Side-chain edits in a minibinder for RNase HI

The starting design is a helical minibinder of 73 residues, modelled with its third helix lying against RNase HI from Bacteroidota and its second helix at the edge of the site. All structures and changes in binding described here are predicted, not measured.

Target sequence: MKGEICASSPPTGGVRGLFIDGSVNNHLKVGYGAALLLSENEYSLLNLKERIVIQKFVDTSSTKLELQTFIWAIEELVDSAQKVVIYTDSQNIIGLPGRRKTLEENDFHSKKGKLLNHHALYLEFFEVLDSIDCEFVKVKGHKVGRDKDFIDDIFSMVDRAARKAIRDLN

Starting design: QSLIEEILEFLETGPLTPEEREVLMAIAEKLFRALERLEGGGYDPEIVDEVEFLVRQFEFNARLAEERAKAAQ

Co-folded model of the target and the binder:
Amino acid sequence: MKGEICASSPPTGGVRGLFIDGSVNNHLKVGYGAALLLSENEYSLLNLKERIVIQKFVDTSSTKLELQTFIWAIEELVDSAQKVVIYTDSQNIIGLPGRRKTLEENDFHSKKGKLLNHHALYLEFFEVLDSIDCEFVKVKGHKVGRDKDFIDDIFSMVDRAARKAIRDLN
Amino acid sequence: QSLIEEILEFLETGPLTPEEREVLMAIAEKLFRALERLEGGGYDPEIVDEVEFLVRQFEFNARLAEERAKAAQ
Repeated sequence: MKGEICASSPPTGGVRGLFIDGSVNNHLKVGYGAALLLSENEYSLLNLKERIVIQKFVDTSSTKLELQTFIWAIEELVDSAQKVVIYTDSQNIIGLPGRRKTLEENDFHSKKGKLLNHHALYLEFFEVLDSIDCEFVKVKGHKVGRDKDFIDDIFSMVDRAARKAIRDLN
Repeated sequence: QSLIEEILEFLETGPLTPEEREVLMAIAEKLFRALERLEGGGYDPEIVDEVEFLVRQFEFNARLAEERAKAAQ
């Protein structure tokens, strides 16, 4: 499993890159997930922005939306035939596989013994994760100048698409 | 411009397949048009952003071509 240190490592040799992000309006409890899936020969396309897919989610929150967006993006865009590198800025999503054993041992209950609010989404997340061969790469936010690379540019496009969908709600 | 000369030299001498050369040329043409739009103008942050994006897109895909060529040796 590749560490979260470098976002500049491109996928190669039949490996696809999946870029996911989301944005929520906390007052309306409406959010949008955004995703872009690129094969190795698609990083040269001049129409990348037009290929971003958007999904609306109602009655949601920032934490809930992160899970919903991952599940939706994999189920809608990714077949299981090839490995995918998943680019996200969500530490919760990246860290969730490492929490799996503890969550399963506690039967998805908190330390106070309450069933976790999103337990059904955690179960679905792990089911989806088991259905694919993937690696997570964390995209570090707020890079500027020489520290920004093309992967950061693509992620920024996806992030902006999600935020634009929220702004267009009126 | 020094950036333009570096790009043209890479397109001419780089270890590129014909398909890679065609794709990199398309990125370079769009970049050169964006640079022309900056010529003589004031600051337009949208065009500056486009130029920076296209430079990084070119460099990324040029690196992929170089890595492919090295792996073939």

Along the binder's third helix, F53 rests on the target's F150, D153 and M157, while R56 lies along target residues K148 to F150 and forms a salt bridge with D153. Binder Q57 hydrogen-bonds to the target backbone at Y43 and L45, as N61 does at Y43. Binder F60 sits among the target's P10, Y43, F150 and I151, and L64 also meets P10. From the second helix, V23 and I27 lean on target S44.

What does F53I, in the binder's third helix, do in the first round? Predicted affinity is much higher, and the edit is kept. The phenylalanine touched target F150, D153 and M157, whereas isoleucine touches only D153. Reduced contact does not explain the gain, though the smaller side chain may let the helix settle more comfortably.

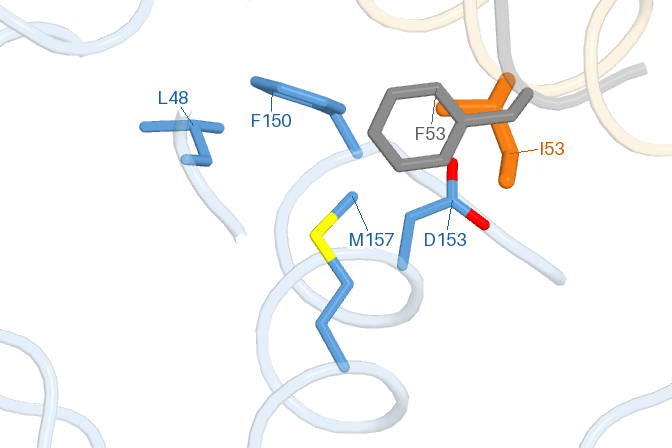
F53I, with the old side chain in gray, the new one in orange, and target L48, F150, D153 and M157 in blue. In every panel, a dashed line is a polar contact in that particular model; a bond that most other predictions lack is treated as absent in the text.

How does the binder fare with E6D and F60Y together? It has much lower predicted affinity than the best design so far, so both are dropped. E6, in the first helix, had no steady contact, while F60 lay against target Y43, F150 and I151. The variant cannot be placed reliably. Location makes F60Y the likelier cause, but this round does not separate the edits.

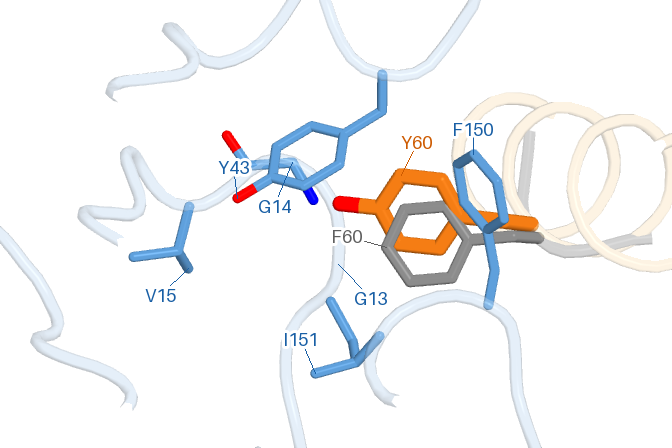
F60Y laid onto the earlier design's pose, near target Y43, F150 and I151.

What follows from L64R, farther along the third helix? Predicted affinity is lower, and leucine stays. The leucine only grazed target E40, and arginine hydrogen-bonds to that residue's backbone. In this setting, the bond may not repay the cost of restraining a flexible, charged side chain and displacing its water.

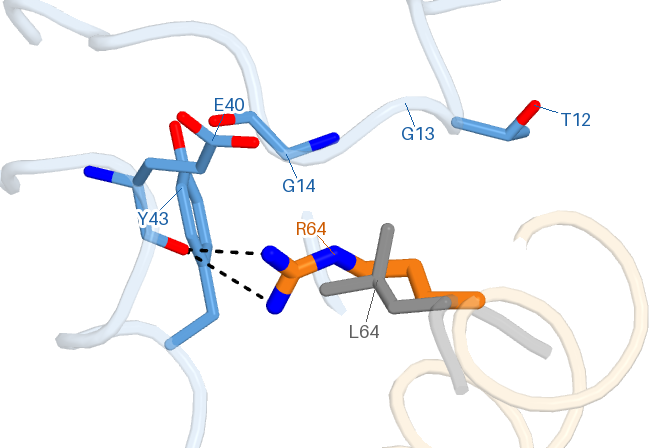
L64R beside target T12, G13, G14, E40 and Y43.

What is the effect of A26L in the second helix? Predicted affinity is about the same, and the edit is not kept. Alanine and leucine both merely brush target L46, so the extra bulk seems to find little to rest on.

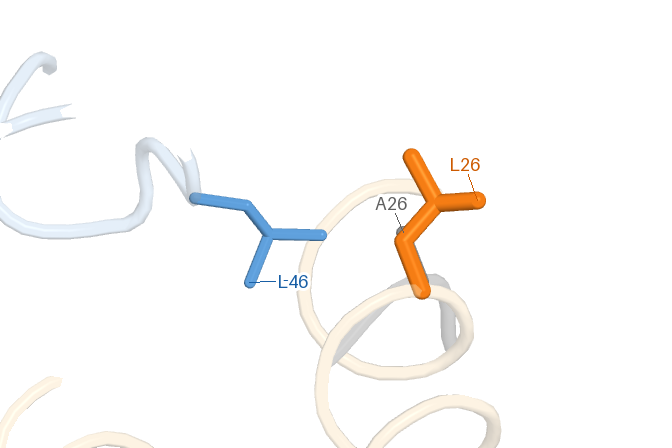
A26L beside target L46.

What happens when V23Y is paired with R56Q? The pair gives much lower predicted affinity and is discarded. Binder V23 touched target S44, and R56 lay along K148, D149 and F150 while pairing with D153. The variant has no dependable placement. Glutamine lacks the charge for that salt bridge, and tyrosine may crowd S44, so either edit could be responsible.

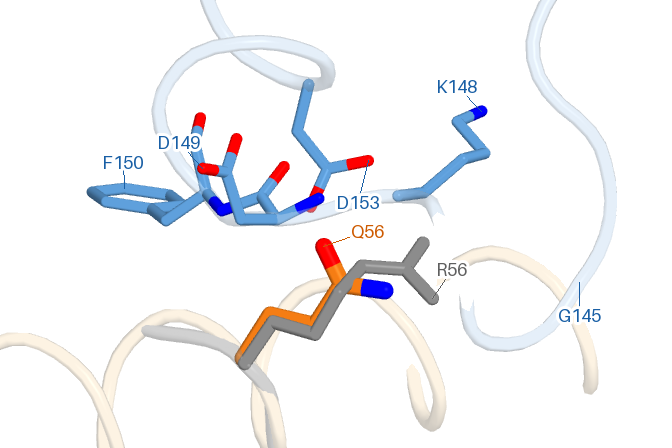
R56Q laid onto the earlier design's pose, near target K148, D149, F150 and D153.

How do F58V and F60E, both in the third helix, affect the design? Predicted affinity is far lower, and neither is retained. Binder position 58 has no steady contact before or after. At position 60, glutamate loses the ring's contacts with target Y43, F150 and I151, and the binder sits differently. A carboxylate probably suits that hydrophobic patch poorly, although F58V could also disturb the binder itself.

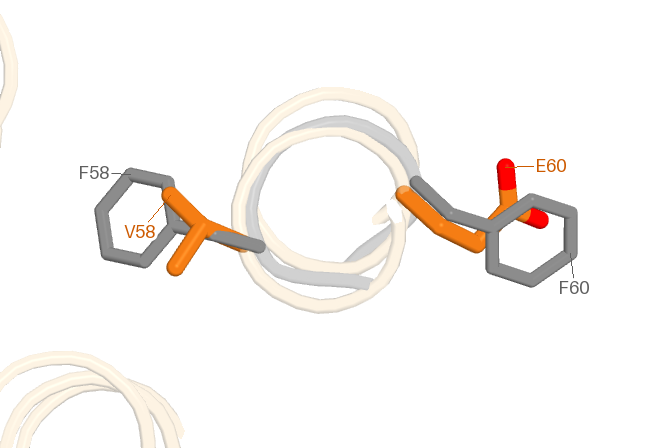
F60E and F58V, with the old binder laid onto the new pose and no target residue close enough to draw.

What about F60L alone? This round ends with much lower predicted affinity, and phenylalanine stays. With leucine replacing the ring that met target Y43, F150 and I151, the binder's position becomes uncertain. Leucine is hydrophobic too, which suggests that the patch also needs the size and flat shape of phenylalanine.

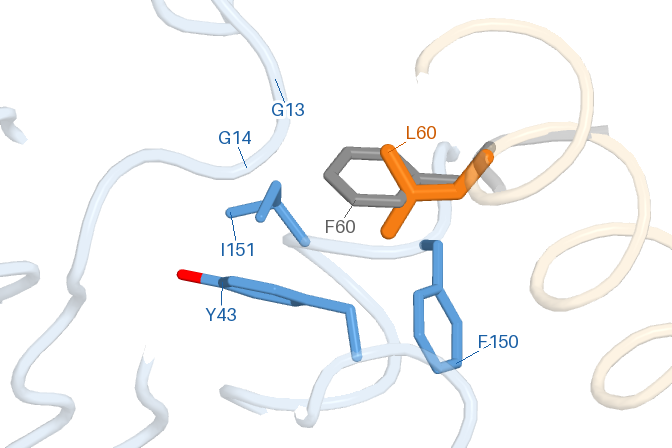
F60L laid onto the earlier design's pose, near target Y43, F150 and I151.

What comes of combining D49E and N61L in the third helix? Predicted affinity is higher, and both join F53I in the best design so far. Binder D49 had no steady contact, but glutamate, one carbon longer, reaches target R160 to form a salt bridge. L61 gives up the asparagine's hydrogen bonds to the backbone of target Y43 and S44 while still resting on those residues. Elsewhere, binder I53 gains contact with target M157, and binder I27 leaves S44. The salt bridge is a plausible contributor, but neither edit is tested alone.

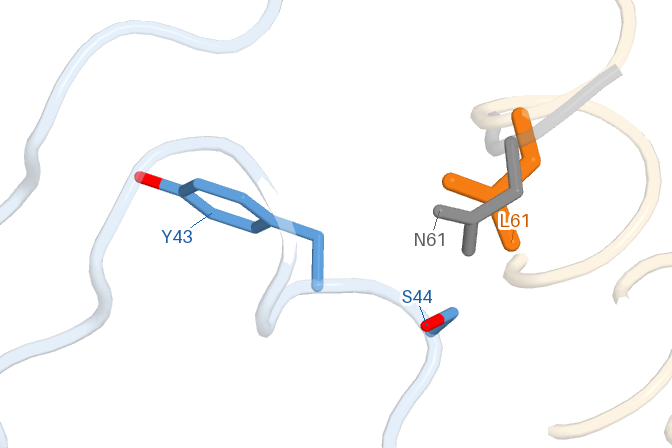
N61L beside target Y43 and S44.

Where do Q57Y and L64F take the design? They make predicted affinity much lower and are set aside. Binder Q57 hydrogen-bonded to the backbone of target Y43 and L45 and touched F150, while L64 rested on target T12. No reliable arrangement emerges for the variant. Tyrosine cannot reproduce an amide's bonding geometry, which may explain the loss, though L64F may contribute.

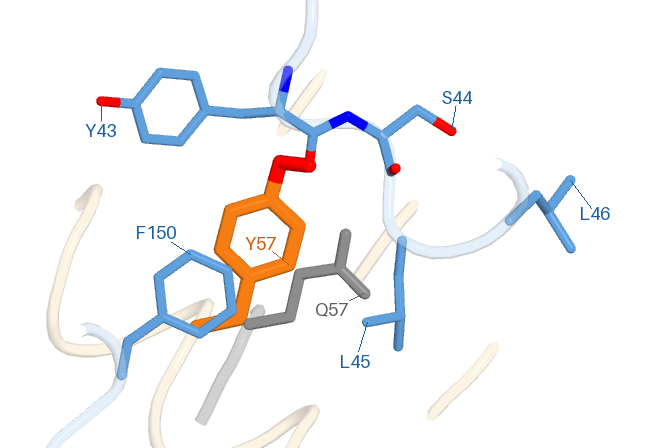
Q57Y among target Y43, S44, L45, L46 and F150.

How does the design respond to R56W with F60H? Its predicted affinity is far lower, so both edits are dropped. Binder R56 supplied the salt bridge to target D153, and F60 nestled among P10, Y43, F150 and I151. Where the variant sits is unclear. Tryptophan removes the charge, and histidine offers a smaller, more polar ring, so both could do harm.

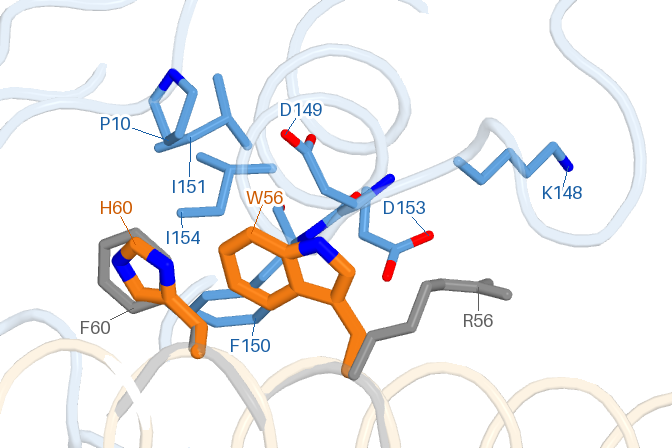
R56W and F60H laid onto the earlier design's pose, near target P10, K148, D149, F150, I151 and D153.

What if Q57G accompanies L64F? Much lower predicted affinity results, and neither edit stays. Glycine has no side chain to bond with the backbone of target Y43 and L45, and it tends to destabilize helices. The variant cannot be positioned with confidence. Both rounds that replace Q57 also change the leucine beside target T12, so the glutamine's importance remains an inference.

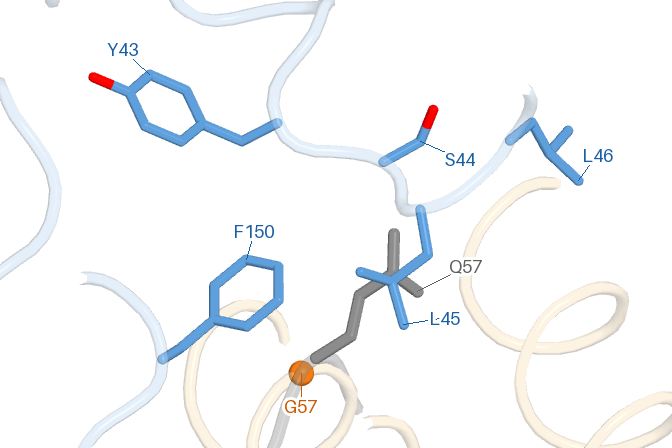
Q57G among target Y43, S44, L45, L46 and F150.

What does V48A, early in the third helix, do? It leaves predicted affinity essentially unchanged and is not adopted. Neither side chain makes steady contact with the target, which fits the result.

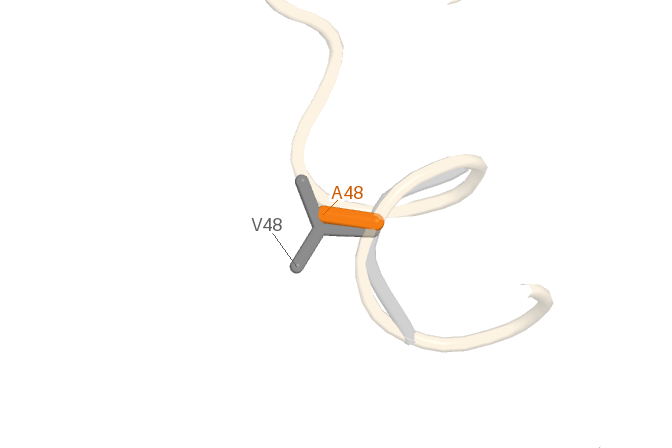
V48A, with no target residue close enough to draw.

How does F60N fare? Predicted affinity is much lower, and the edit is discarded. The ring that met target P10, Y43, F150 and I151 is gone, and the binder has no clear placement. A small polar amide presumably cannot cover this nonpolar surface.

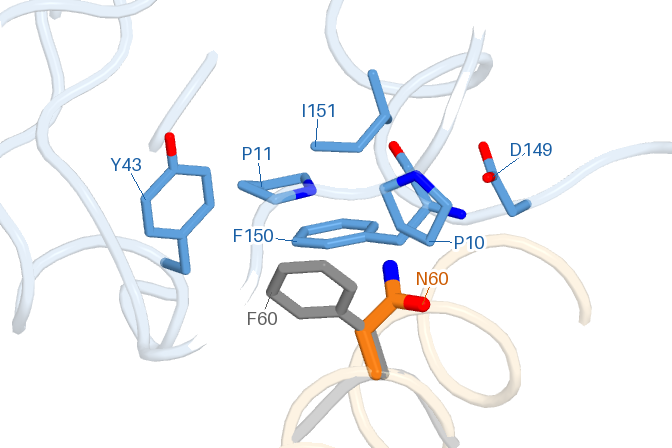
F60N laid onto the earlier design's pose, near target P10, Y43, F150 and I151.

What happens with F60Y on its own? The edit makes predicted affinity far lower and is not kept. Tyrosine still meets target P10, Y43 and F150, but it loses I151 and the binder shifts. The only addition is a hydroxyl, so the site seems to lack either the room or a polar partner for it. An aromatic ring alone is apparently not enough.

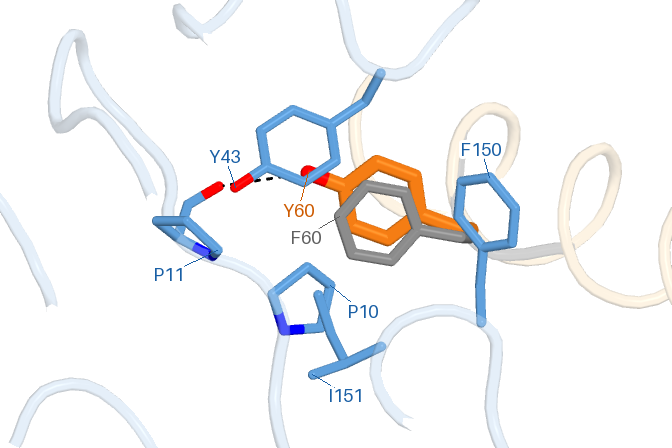
F60Y beside target P10, P11, Y43, F150 and I151.

What results from E49G with F60V? Predicted affinity is much lower than for the best design so far, which stands. The edits remove the glutamate that paired with target R160 and the ring that filled the hydrophobic patch, leaving no trustworthy placement. Earlier single edits at position 60 suggest that F60V could suffice, but the share due to E49G is unknown.

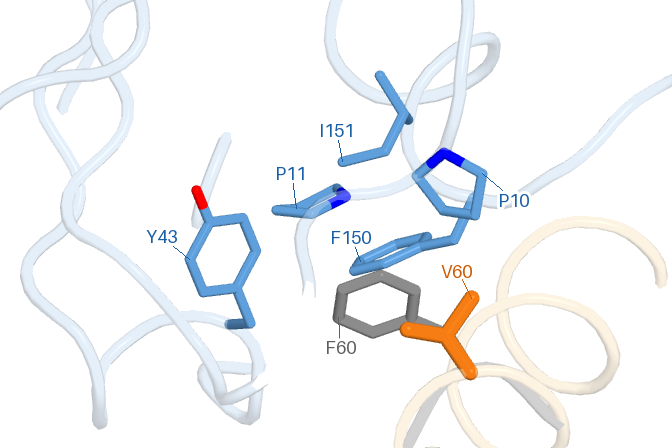
F60V laid onto the earlier design's pose, near target P10, Y43, F150 and I151.

How does L64R do alongside E67A? Together they give higher predicted affinity, and both are carried forward. Binder L64 rested on target T12, whereas arginine hydrogen-bonds to the backbone of P11 and E40 and lies against E40. Binder E67 only skimmed T12, and alanine makes no steady contact. L64R alone lowered predicted affinity earlier, when it did not bond to P11. Better anchoring may matter here, but the design now also carries D49E, N61L and E67A, so the arginine cannot take sole credit.

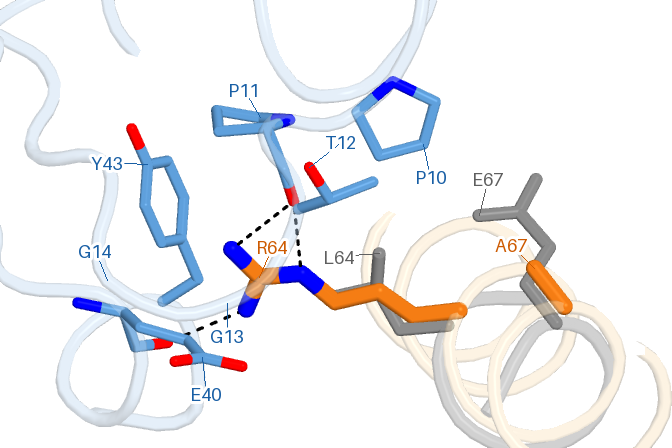
L64R and E67A near target P10, P11, T12, E40 and Y43.

What is the effect of L31T in the second helix? Predicted affinity holds about level, and leucine is retained. Neither residue has steady contact with the target, so the added polarity probably has little bearing on the interface.

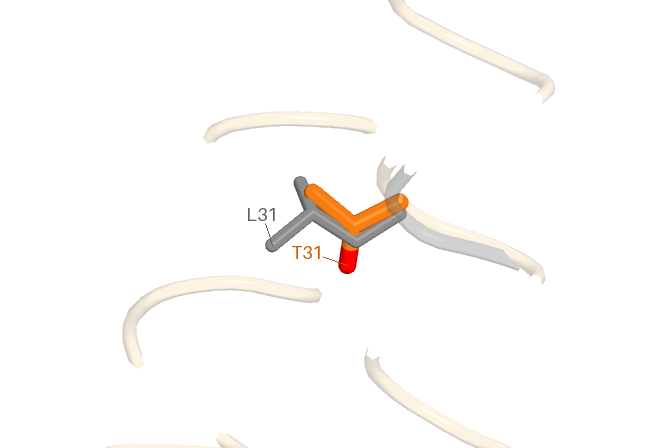
L31T, with no target residue close enough to draw.

The best design overall carries D49E, F53I, N61L, L64R and E67A. Its predicted affinity is much higher than that of the starting design, and its interface is modelled with confidence.

Final design: QSLIEEILEFLETGPLTPEEREVLMAIAEKLFRALERLEGGGYDPEIVEEVEILVRQFEFLARRAEARAKAAQ

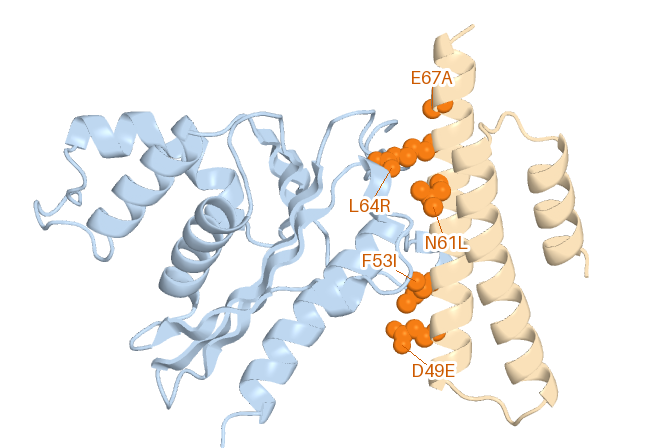
The whole final complex, with the target in pale blue, the binder in pale orange, and side chains that differ from the start as orange spheres.

For this target, the predictions favor an interface carried by the binder's third helix. The clearest preference is for phenylalanine at position 60, against target P10, Y43, F150 and I151. At position 53, beside target F150, D153 and M157, isoleucine is favored over phenylalanine. With less certainty, because the evidence comes from paired edits, they favor E49 and R56 as charged partners for target R160 and D153, the Q57 amide for the backbone of target Y43 and L45, and leucine at 61 against target S44. Arginine at 64 is favored only in the later combination, where it reaches the backbone of both target P11 and E40.

The edits tried at binder positions 26, 31 and 48, at or beyond the rim of the site, make little predicted difference. The predictions argue for caution in removing the charge at 56 or the amide at 57, and most strongly against replacing F60, even with leucine or tyrosine.